Scientist: The target is a BspA family leucine-rich repeat surface protein from Mycoplasma capricolum, possibly just one domain: MTIVQKNTKKVPKHLPLKINSLDETFKGLKSEKIENLEKWDTKNIKFLTKTFVDTDNFNQSINSWDVSNVIDMTKAFAGAKKFNIKFKFLRYIKG

The starting design is a 64-residue minibinder: MSIEEKLEKIEKILAYMEEWTEFILEIIEEQIEDGESEEEILRFIRNDLEMIDAYIEDIKDVLQ

Where do they meet?

Colleague: All structures and outcomes here are computed, and none is measured in an assay. The site consists of target loops, mainly from Met1 to Ile19, facing two binder helices. On the first helix, Trp20 lies against target Ile3, Pro12 and Trp40, and Phe23 against target Val4, Thr8, Val11 and Pro12. The second runs from Phe44 and Asn47, by the target's N-terminus, to Asp61, which pairs with target Lys18.

Scientist: With the starting design as the current lead, what comes of the binder swaps Trp20→Phe, Glu36→Tyr and Asp48→Phe?

Colleague: A large predicted loss. Phenylalanine lacks the indole NH, so position 20 gives up its hydrogen bond to the target's His14 backbone, along with contact with target Trp40. Phe48 loses target Ile3, and Tyr36 only grazes target Gln5.

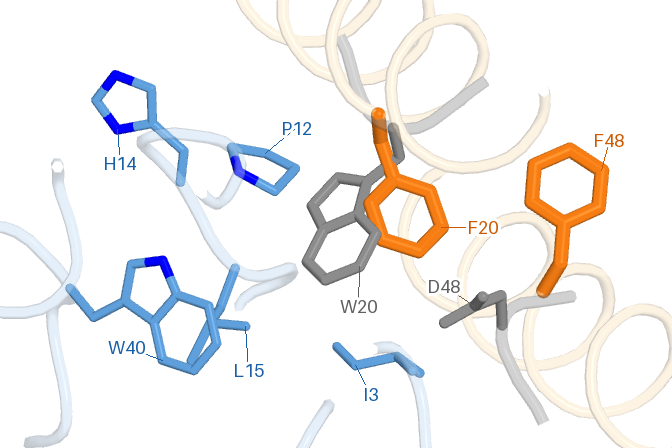
Trp20→Phe and Asp48→Phe near target Ile3, Pro12, His14 and Trp40, with old side chains gray, new ones orange and target residues blue. In every panel, a dashed line is a polar contact in that particular model; the text follows the consensus of the predictions, so the two can differ.

Scientist: What about Trp20→Leu, Phe23→Leu and Gln31→Met?

Colleague: They are predicted to diminish binding sharply, and no reliable arrangement emerges. Both original rings lean on target Pro12, and leucines may be poor substitutes because they lack a flat face to stack against proline.

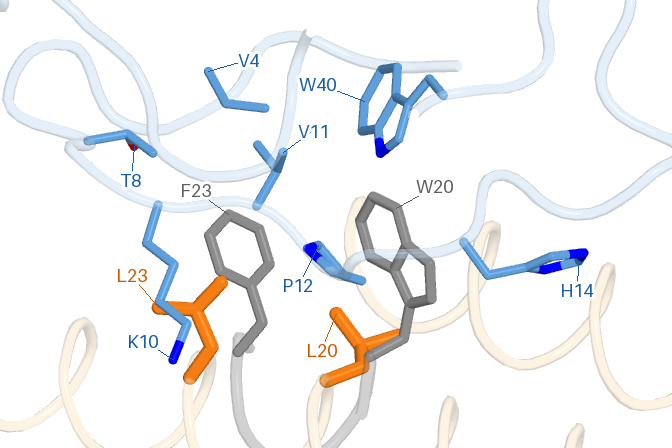
Phe23→Leu and Trp20→Leu beside target Val11, Pro12 and His14.

Scientist: And Trp20→Ser, Phe23→Gly and Met51→Phe?

Colleague: The predicted loss is large, with the binder's placement uncertain. Serine and glycine remove much of its nonpolar surface, and glycine can loosen a helix. A rigid ring also replaces the flexible methionine that meets target Leu15, Pro16 and Ile19.

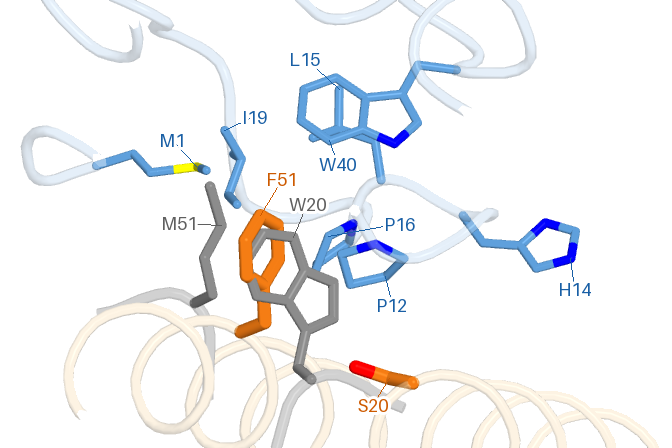
Met51→Phe and Trp20→Ser with target Pro12, Leu15, Pro16 and Ile19.

Scientist: How do Glu19→Asp, Phe23→Ile and Gln31→Ala fare?

Colleague: Predicted binding drops steeply, without a trustworthy model of the complex. Aspartate may be too short for Glu19's hydrogen bond to the target's Lys13 backbone. Isoleucine removes the ring at 23, and alanine offers little to target Gln5.

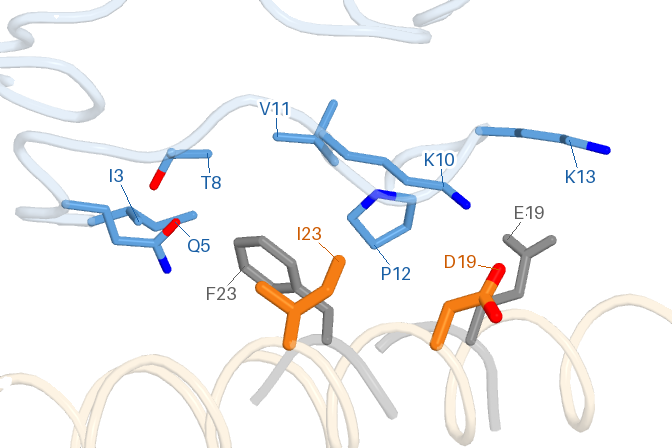
Phe23→Ile and Glu19→Asp near target Val11, Pro12 and Lys13.

Scientist: What happens with Glu50→Val, Glu57→Asp and Asp58→Ser?

Colleague: They bring a predicted gain, and this candidate becomes the current lead. Val50 still touches target Met1, plausibly a better match for that greasy side chain than a carboxylate. Asp57 stays against target Lys18, and binder Glu19 gains a hydrogen bond to target His14. Ser58 drops a bond to the target's Leu17 backbone, so not every swap need be helping.

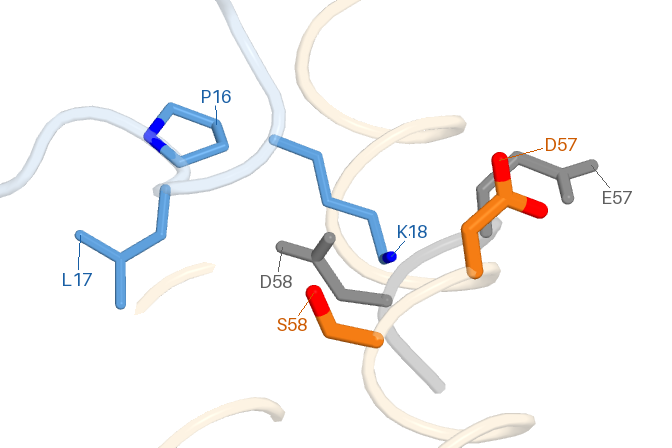
Asp58→Ser and Glu57→Asp alongside target Pro16, Leu17 and Lys18.

Scientist: From there, what of Phe23→Met, Glu36→Arg and Val50→Glu?

Colleague: A heavy predicted loss. Met23 keeps target Val11 and Pro12 but trades Thr8 for Ile3, and Arg36 finds no lasting partner. Glu50 leaves target Met1, while binder Asn47 loses its bond to the target's Thr2 backbone, suggesting a looser hold on the N-terminus.

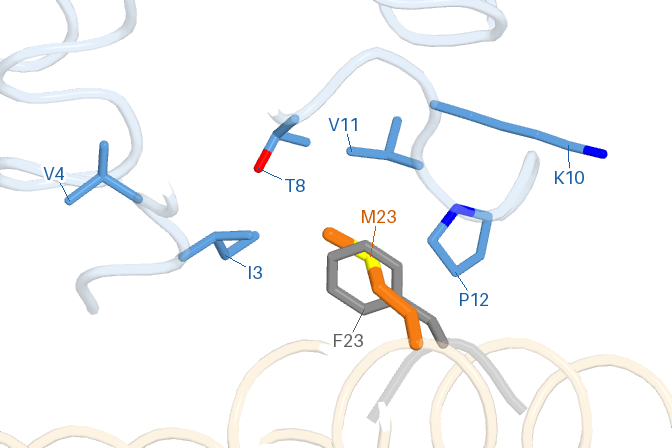
Phe23→Met among target Ile3, Thr8, Val11 and Pro12.

Scientist: Suppose we take Trp20→Phe, Asp48→Met and Tyr55→Gln?

Colleague: That is predicted to diminish binding greatly, and the docking is unresolved. In the current lead, Trp20 and Tyr55 both hydrogen-bond to the target's His14 backbone and touch its Pro16. Replacing both probably undermines that patch, while Met48 alters the contact with target Ile3.

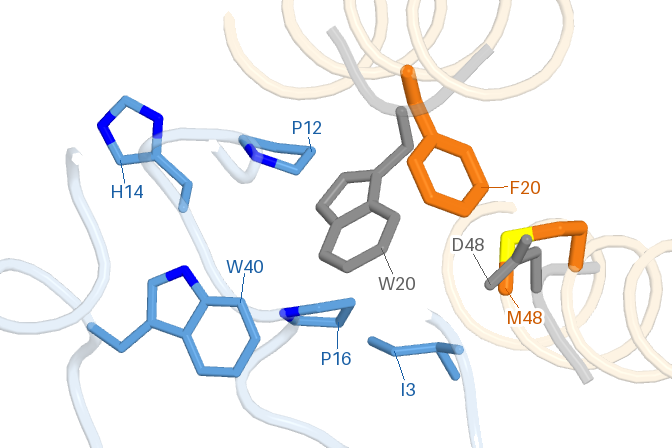
Trp20→Phe and Asp48→Met, overlaid on the earlier design's pose, near target Ile3, His14 and Pro16.

Scientist: How about Tyr16→Trp, Phe23→Tyr and Gln31→Met?

Colleague: These are predicted to boost binding, and all three enter the current lead. Tyr23 keeps a ring against target Val11 and Pro12, while its hydroxyl can bond to the target's Ile3 backbone. Trp16 stays on target His14, Met31 settles against target Gln5, and binder Glu36 gains a salt bridge to target Lys6. Binder Glu19 and Trp20 lose their hydrogen bonds to target His14, so those appear dispensable.

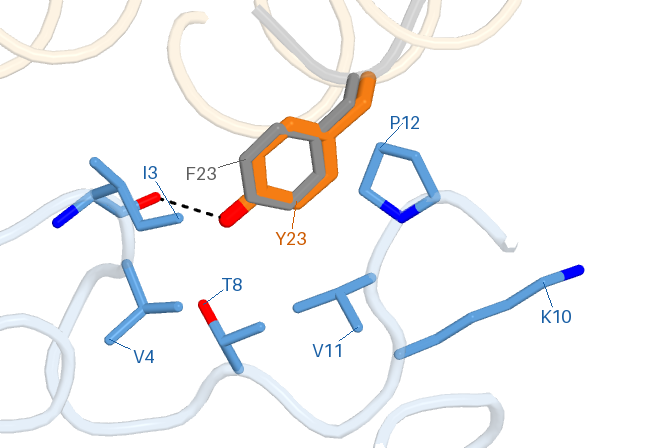
Phe23→Tyr with target Ile3, Val11 and Pro12.

Scientist: What do Trp16→Tyr, Val50→Glu and Asp61→Glu do?

Colleague: They give a large predicted loss. Tyr16 still meets target His14, and Glu61 keeps the salt bridge to target Lys18. The clearest change is that Glu50 merely brushes target Met1 and Ile19. A charge probably suits these nonpolar neighbors poorly, though the smaller ring at 16 may contribute.

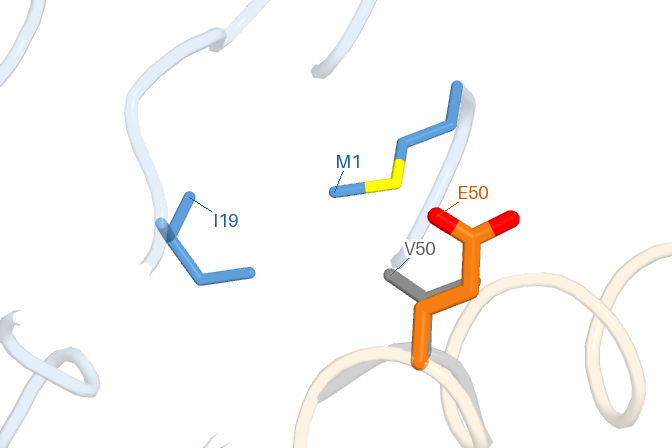
Val50→Glu next to target Met1 and Ile19.

Scientist: And Trp16→His, Phe44→Ile and Asn47→Met?

Colleague: Predicted binding falls a long way, leaving no dependable pose. Histidine offers target His14 less surface, position 44 loses the ring that covers target Ile3 and Val4, and methionine cannot reproduce Asn47's bond to the target's Thr2 backbone. Their separate shares are unknown.

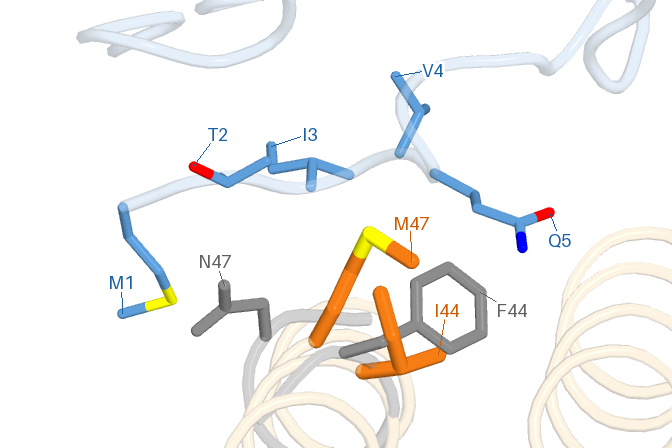
Asn47→Met and Phe44→Ile along target Met1 to Gln5.

Scientist: What is the outcome of Glu30→Gln, Asn47→Tyr and Asp48→Ser?

Colleague: Predicted binding is essentially unchanged, so the current lead stays. Gln30 drops a hydrogen bond to target Gln5, Tyr47 keeps target Met1 but loses Thr2, and Ser48 leaves target Ile3. New bonds from binder Trp20 and Tyr55 to target His14 may compensate.

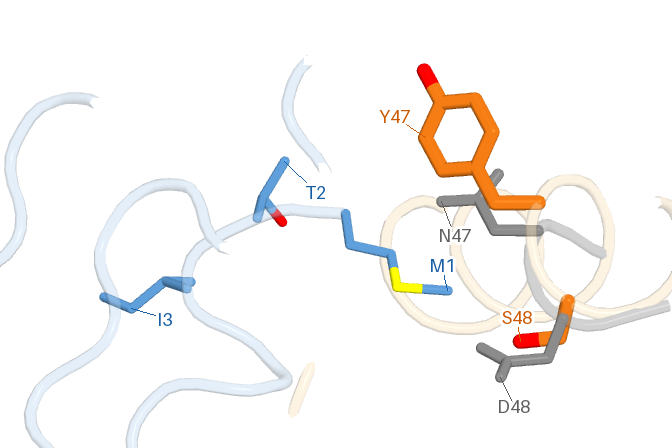
Asn47→Tyr and Asp48→Ser beside target Met1, Thr2 and Ile3.

Scientist: What about Trp20→Gly, Tyr23→Glu and Val50→Thr?

Colleague: The predicted loss is severe, with no convincing fit. Glycine strips away the ring lying on target Ile3, Pro12, Pro16 and Trp40. Glutamate would put a charge by target Val11, and threonine adds polarity beside target Met1, so all three erode nonpolar surface.

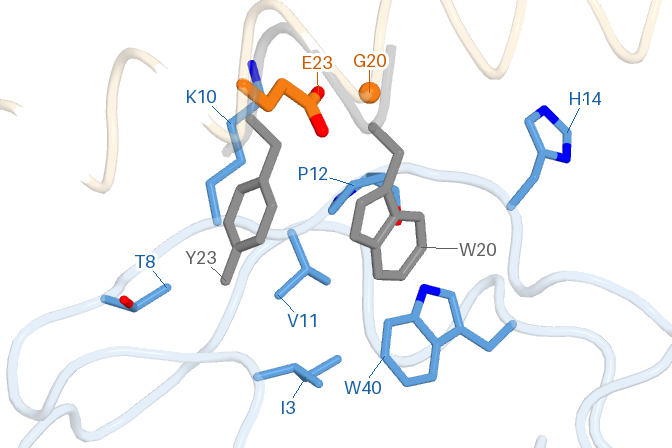
Tyr23→Glu and Trp20→Gly, superimposed on the earlier design's pose, around target Ile3, Val11, Pro12 and Trp40.

Scientist: How do Ala15→Ser, Asp48→Asn and Ser58→Asp turn out?

Colleague: As a predicted gain, making this candidate the current lead. Asn48 bonds to the target's Ile3 backbone; unlike aspartate, its amide can donate a hydrogen bond. The restored Asp58 touches target Pro16 and Leu17 and bonds to the backbone of Leu17 and Lys18, where a carboxylate suits exposed NH groups. Binder Trp16 also reaches target Leu17, and Trp20 and Tyr55 reach target Leu15. Ser15 has no lasting target contact.

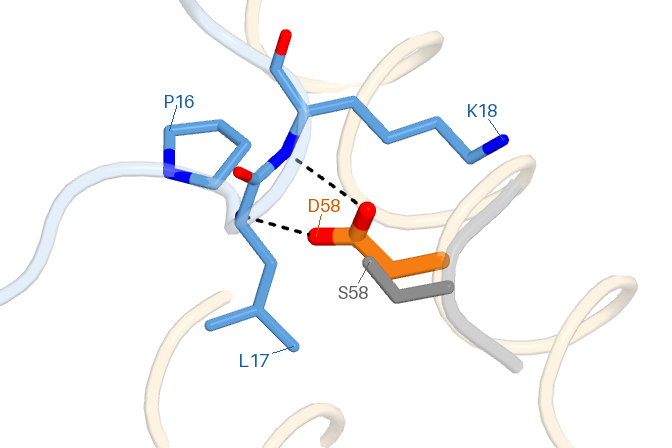
Ser58→Asp at target Pro16, Leu17 and Lys18.

Scientist: Then what of Asn47→Phe, Asp57→Leu and Asp58→Ser?

Colleague: They are predicted to diminish binding substantially. Phe47 spreads over target Met1, Thr2 and Ile3 without the backbone bond, and binder Tyr23 loses its own bond to target Ile3. Leu57 touches target Lys18 but offers no opposite charge, while Ser58 forfeits the aspartate's backbone bonds. An earlier gain included Ser58, so its effect may depend on context.

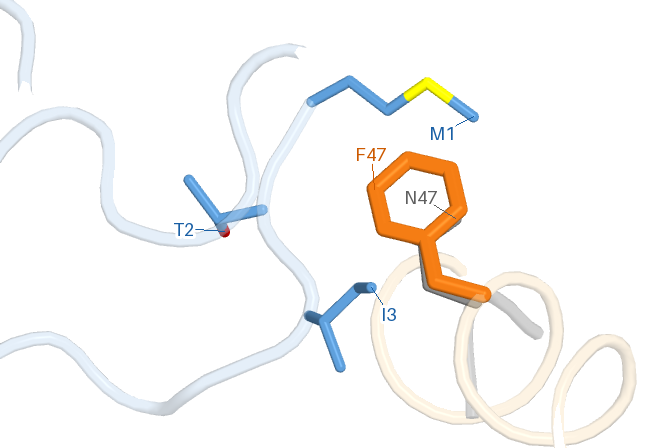
Asn47→Phe against target Met1, Thr2 and Ile3.

Scientist: And Glu19→Asp, Phe44→Leu and Asn48→Ser?

Colleague: A major predicted loss. The shorter Asp19 misses the target's Lys13 backbone and only skims its Pro12. Leu44 keeps target Ile3 but not Val4, and Ser48 loses Ile3 altogether. Shortened reach on both helices may add up.

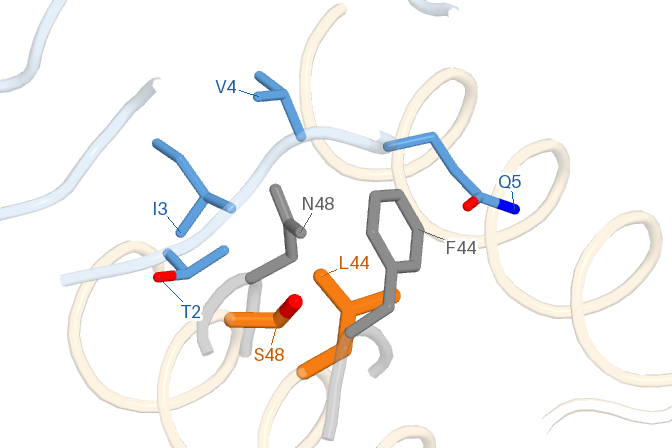
Phe44→Leu and Asn48→Ser near target Ile3 and Val4.

Scientist: Where do Tyr23→Asp, Asn47→Leu and Asp57→Glu leave us?

Colleague: With much weaker predicted binding and no credible placement. Aspartate would replace the ring on target Val11 and Pro12 with a small charged group, and leucine's side chain cannot bond to the target's Thr2 backbone. Glu57 at least preserves the charge near target Lys18.

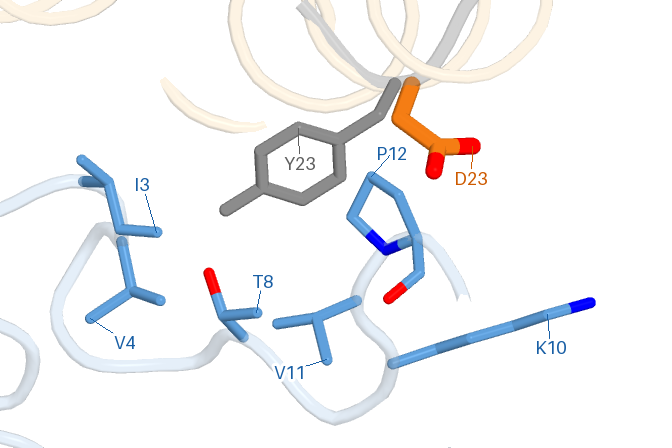
Tyr23→Asp, laid over the earlier design's pose, by target Ile3, Val11 and Pro12.

Scientist: What follows from Asn48→Tyr, Val50→Leu and Asp58→Phe?

Colleague: A steep predicted loss. Despite their bulk, Tyr48 hardly reaches target Ile3, Leu50 leaves target Met1, and Phe58 has no lasting partner. The backbone bonds from 48 and 58 vanish, as does binder Glu36's salt bridge. Fit seems to matter more here than added hydrophobic surface.

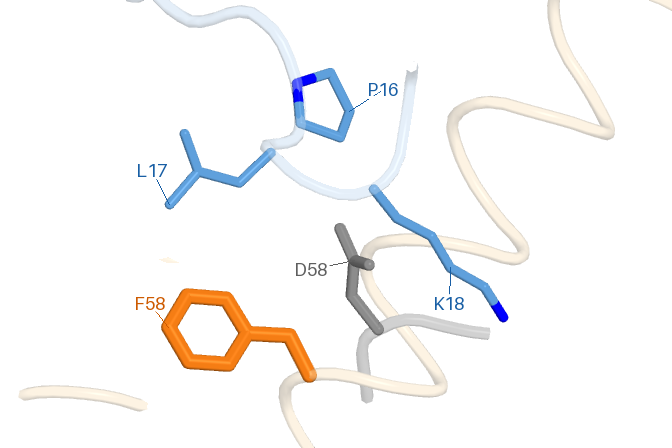
Asp58→Phe with target Pro16, Leu17 and Lys18.

Scientist: How about Lys9→Leu, Tyr23→Phe and Phe44→Ile?

Colleague: Predicted binding holds about level, and the current lead stands. Phe23 loses the bond to target Ile3 but covers target Thr8, Val11 and Pro12, suggesting that the ring matters more than the hydroxyl. Ile44 shifts to target Thr2, Leu9 gives up only a glancing contact with target Leu17, and binder Glu30 bonds to target Gln5.

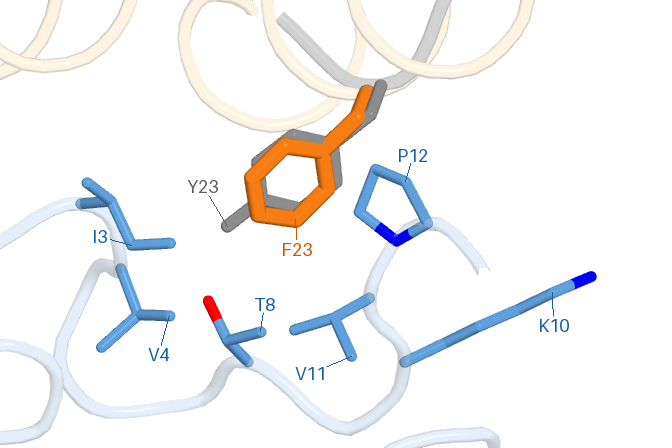
Tyr23→Phe beside target Ile3, Thr8, Val11 and Pro12.

Scientist: And Trp16→Tyr, Tyr23→Phe and Asp57→Glu?

Colleague: That is a predicted loss, though a moderate one. Tyr16 keeps target His14 but no longer reaches Leu17. Phe23 again lacks the bond to target Ile3, and Glu57 still meets target Lys18. Since the previous candidate tolerates Phe23, the smaller ring at 16 is a reasonable suspect, although it is not isolated.

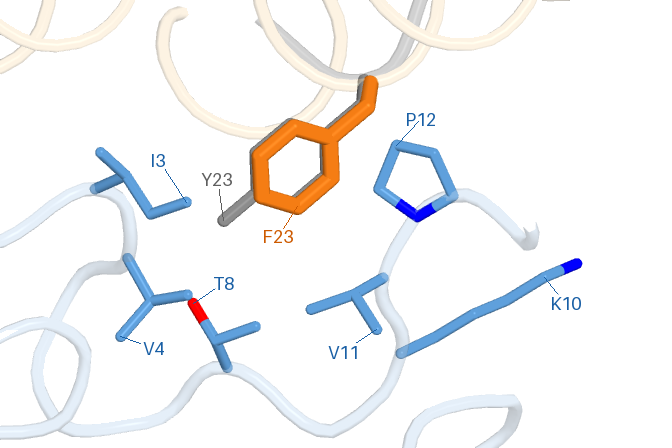
Tyr23→Phe among target Ile3, Val11 and Pro12.

Scientist: Which design is best overall?

Colleague: The current lead, with a large predicted gain over the start and a confidently modelled interface. It carries Ala15→Ser, Tyr16→Trp, Phe23→Tyr, Gln31→Met, Asp48→Asn, Glu50→Val and Glu57→Asp, with Asp58 restored: MSIEEKLEKIEKILSWMEEWTEYILEIIEEMIEDGESEEEILRFIRNNLVMIDAYIDDIKDVLQ

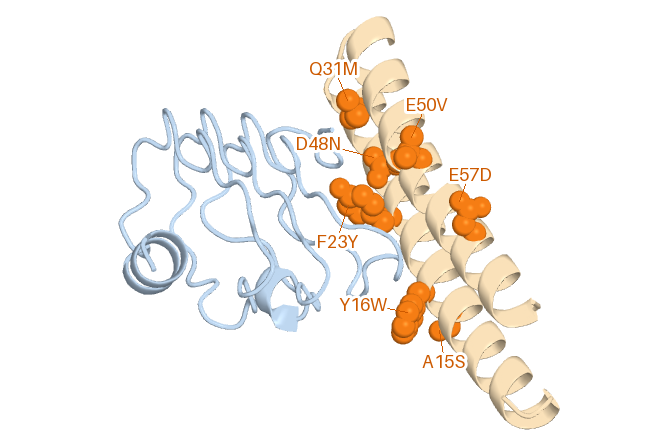
The whole final complex, with the target pale blue, the binder pale orange and side chains that differ from the start as orange spheres.

Scientist: So what does this target want from a binder?

Colleague: Swaps come in groups, so individual roles are inferred, but the predictions favor an aromatic center. That means Trp20 and either tyrosine or phenylalanine at 23 around target Pro12, with Trp16 spanning target His14 and Leu17. Binder Met51, Ala54 and Tyr55 cover target Pro16, and compact, nonpolar Val50 meets target Met1.

Around these, they favor polar side chains of the right length to bond with the loop backbone: Glu19 to target Lys13, Asn47 to target Thr2, Asn48 to target Ile3, and Asp58 to target Leu17 and Lys18. Acidic Glu36 complements target Lys6, as Asp57 and Asp61 do target Lys18. Positions 44 and 47 allow some variation, depending on the accompanying swaps.

The predictions argue against shrinking Trp16 or Trp20, removing the ring at 23, shortening Glu19, putting glutamate at 50, or placing bulky hydrophobic side chains at 48 and 58.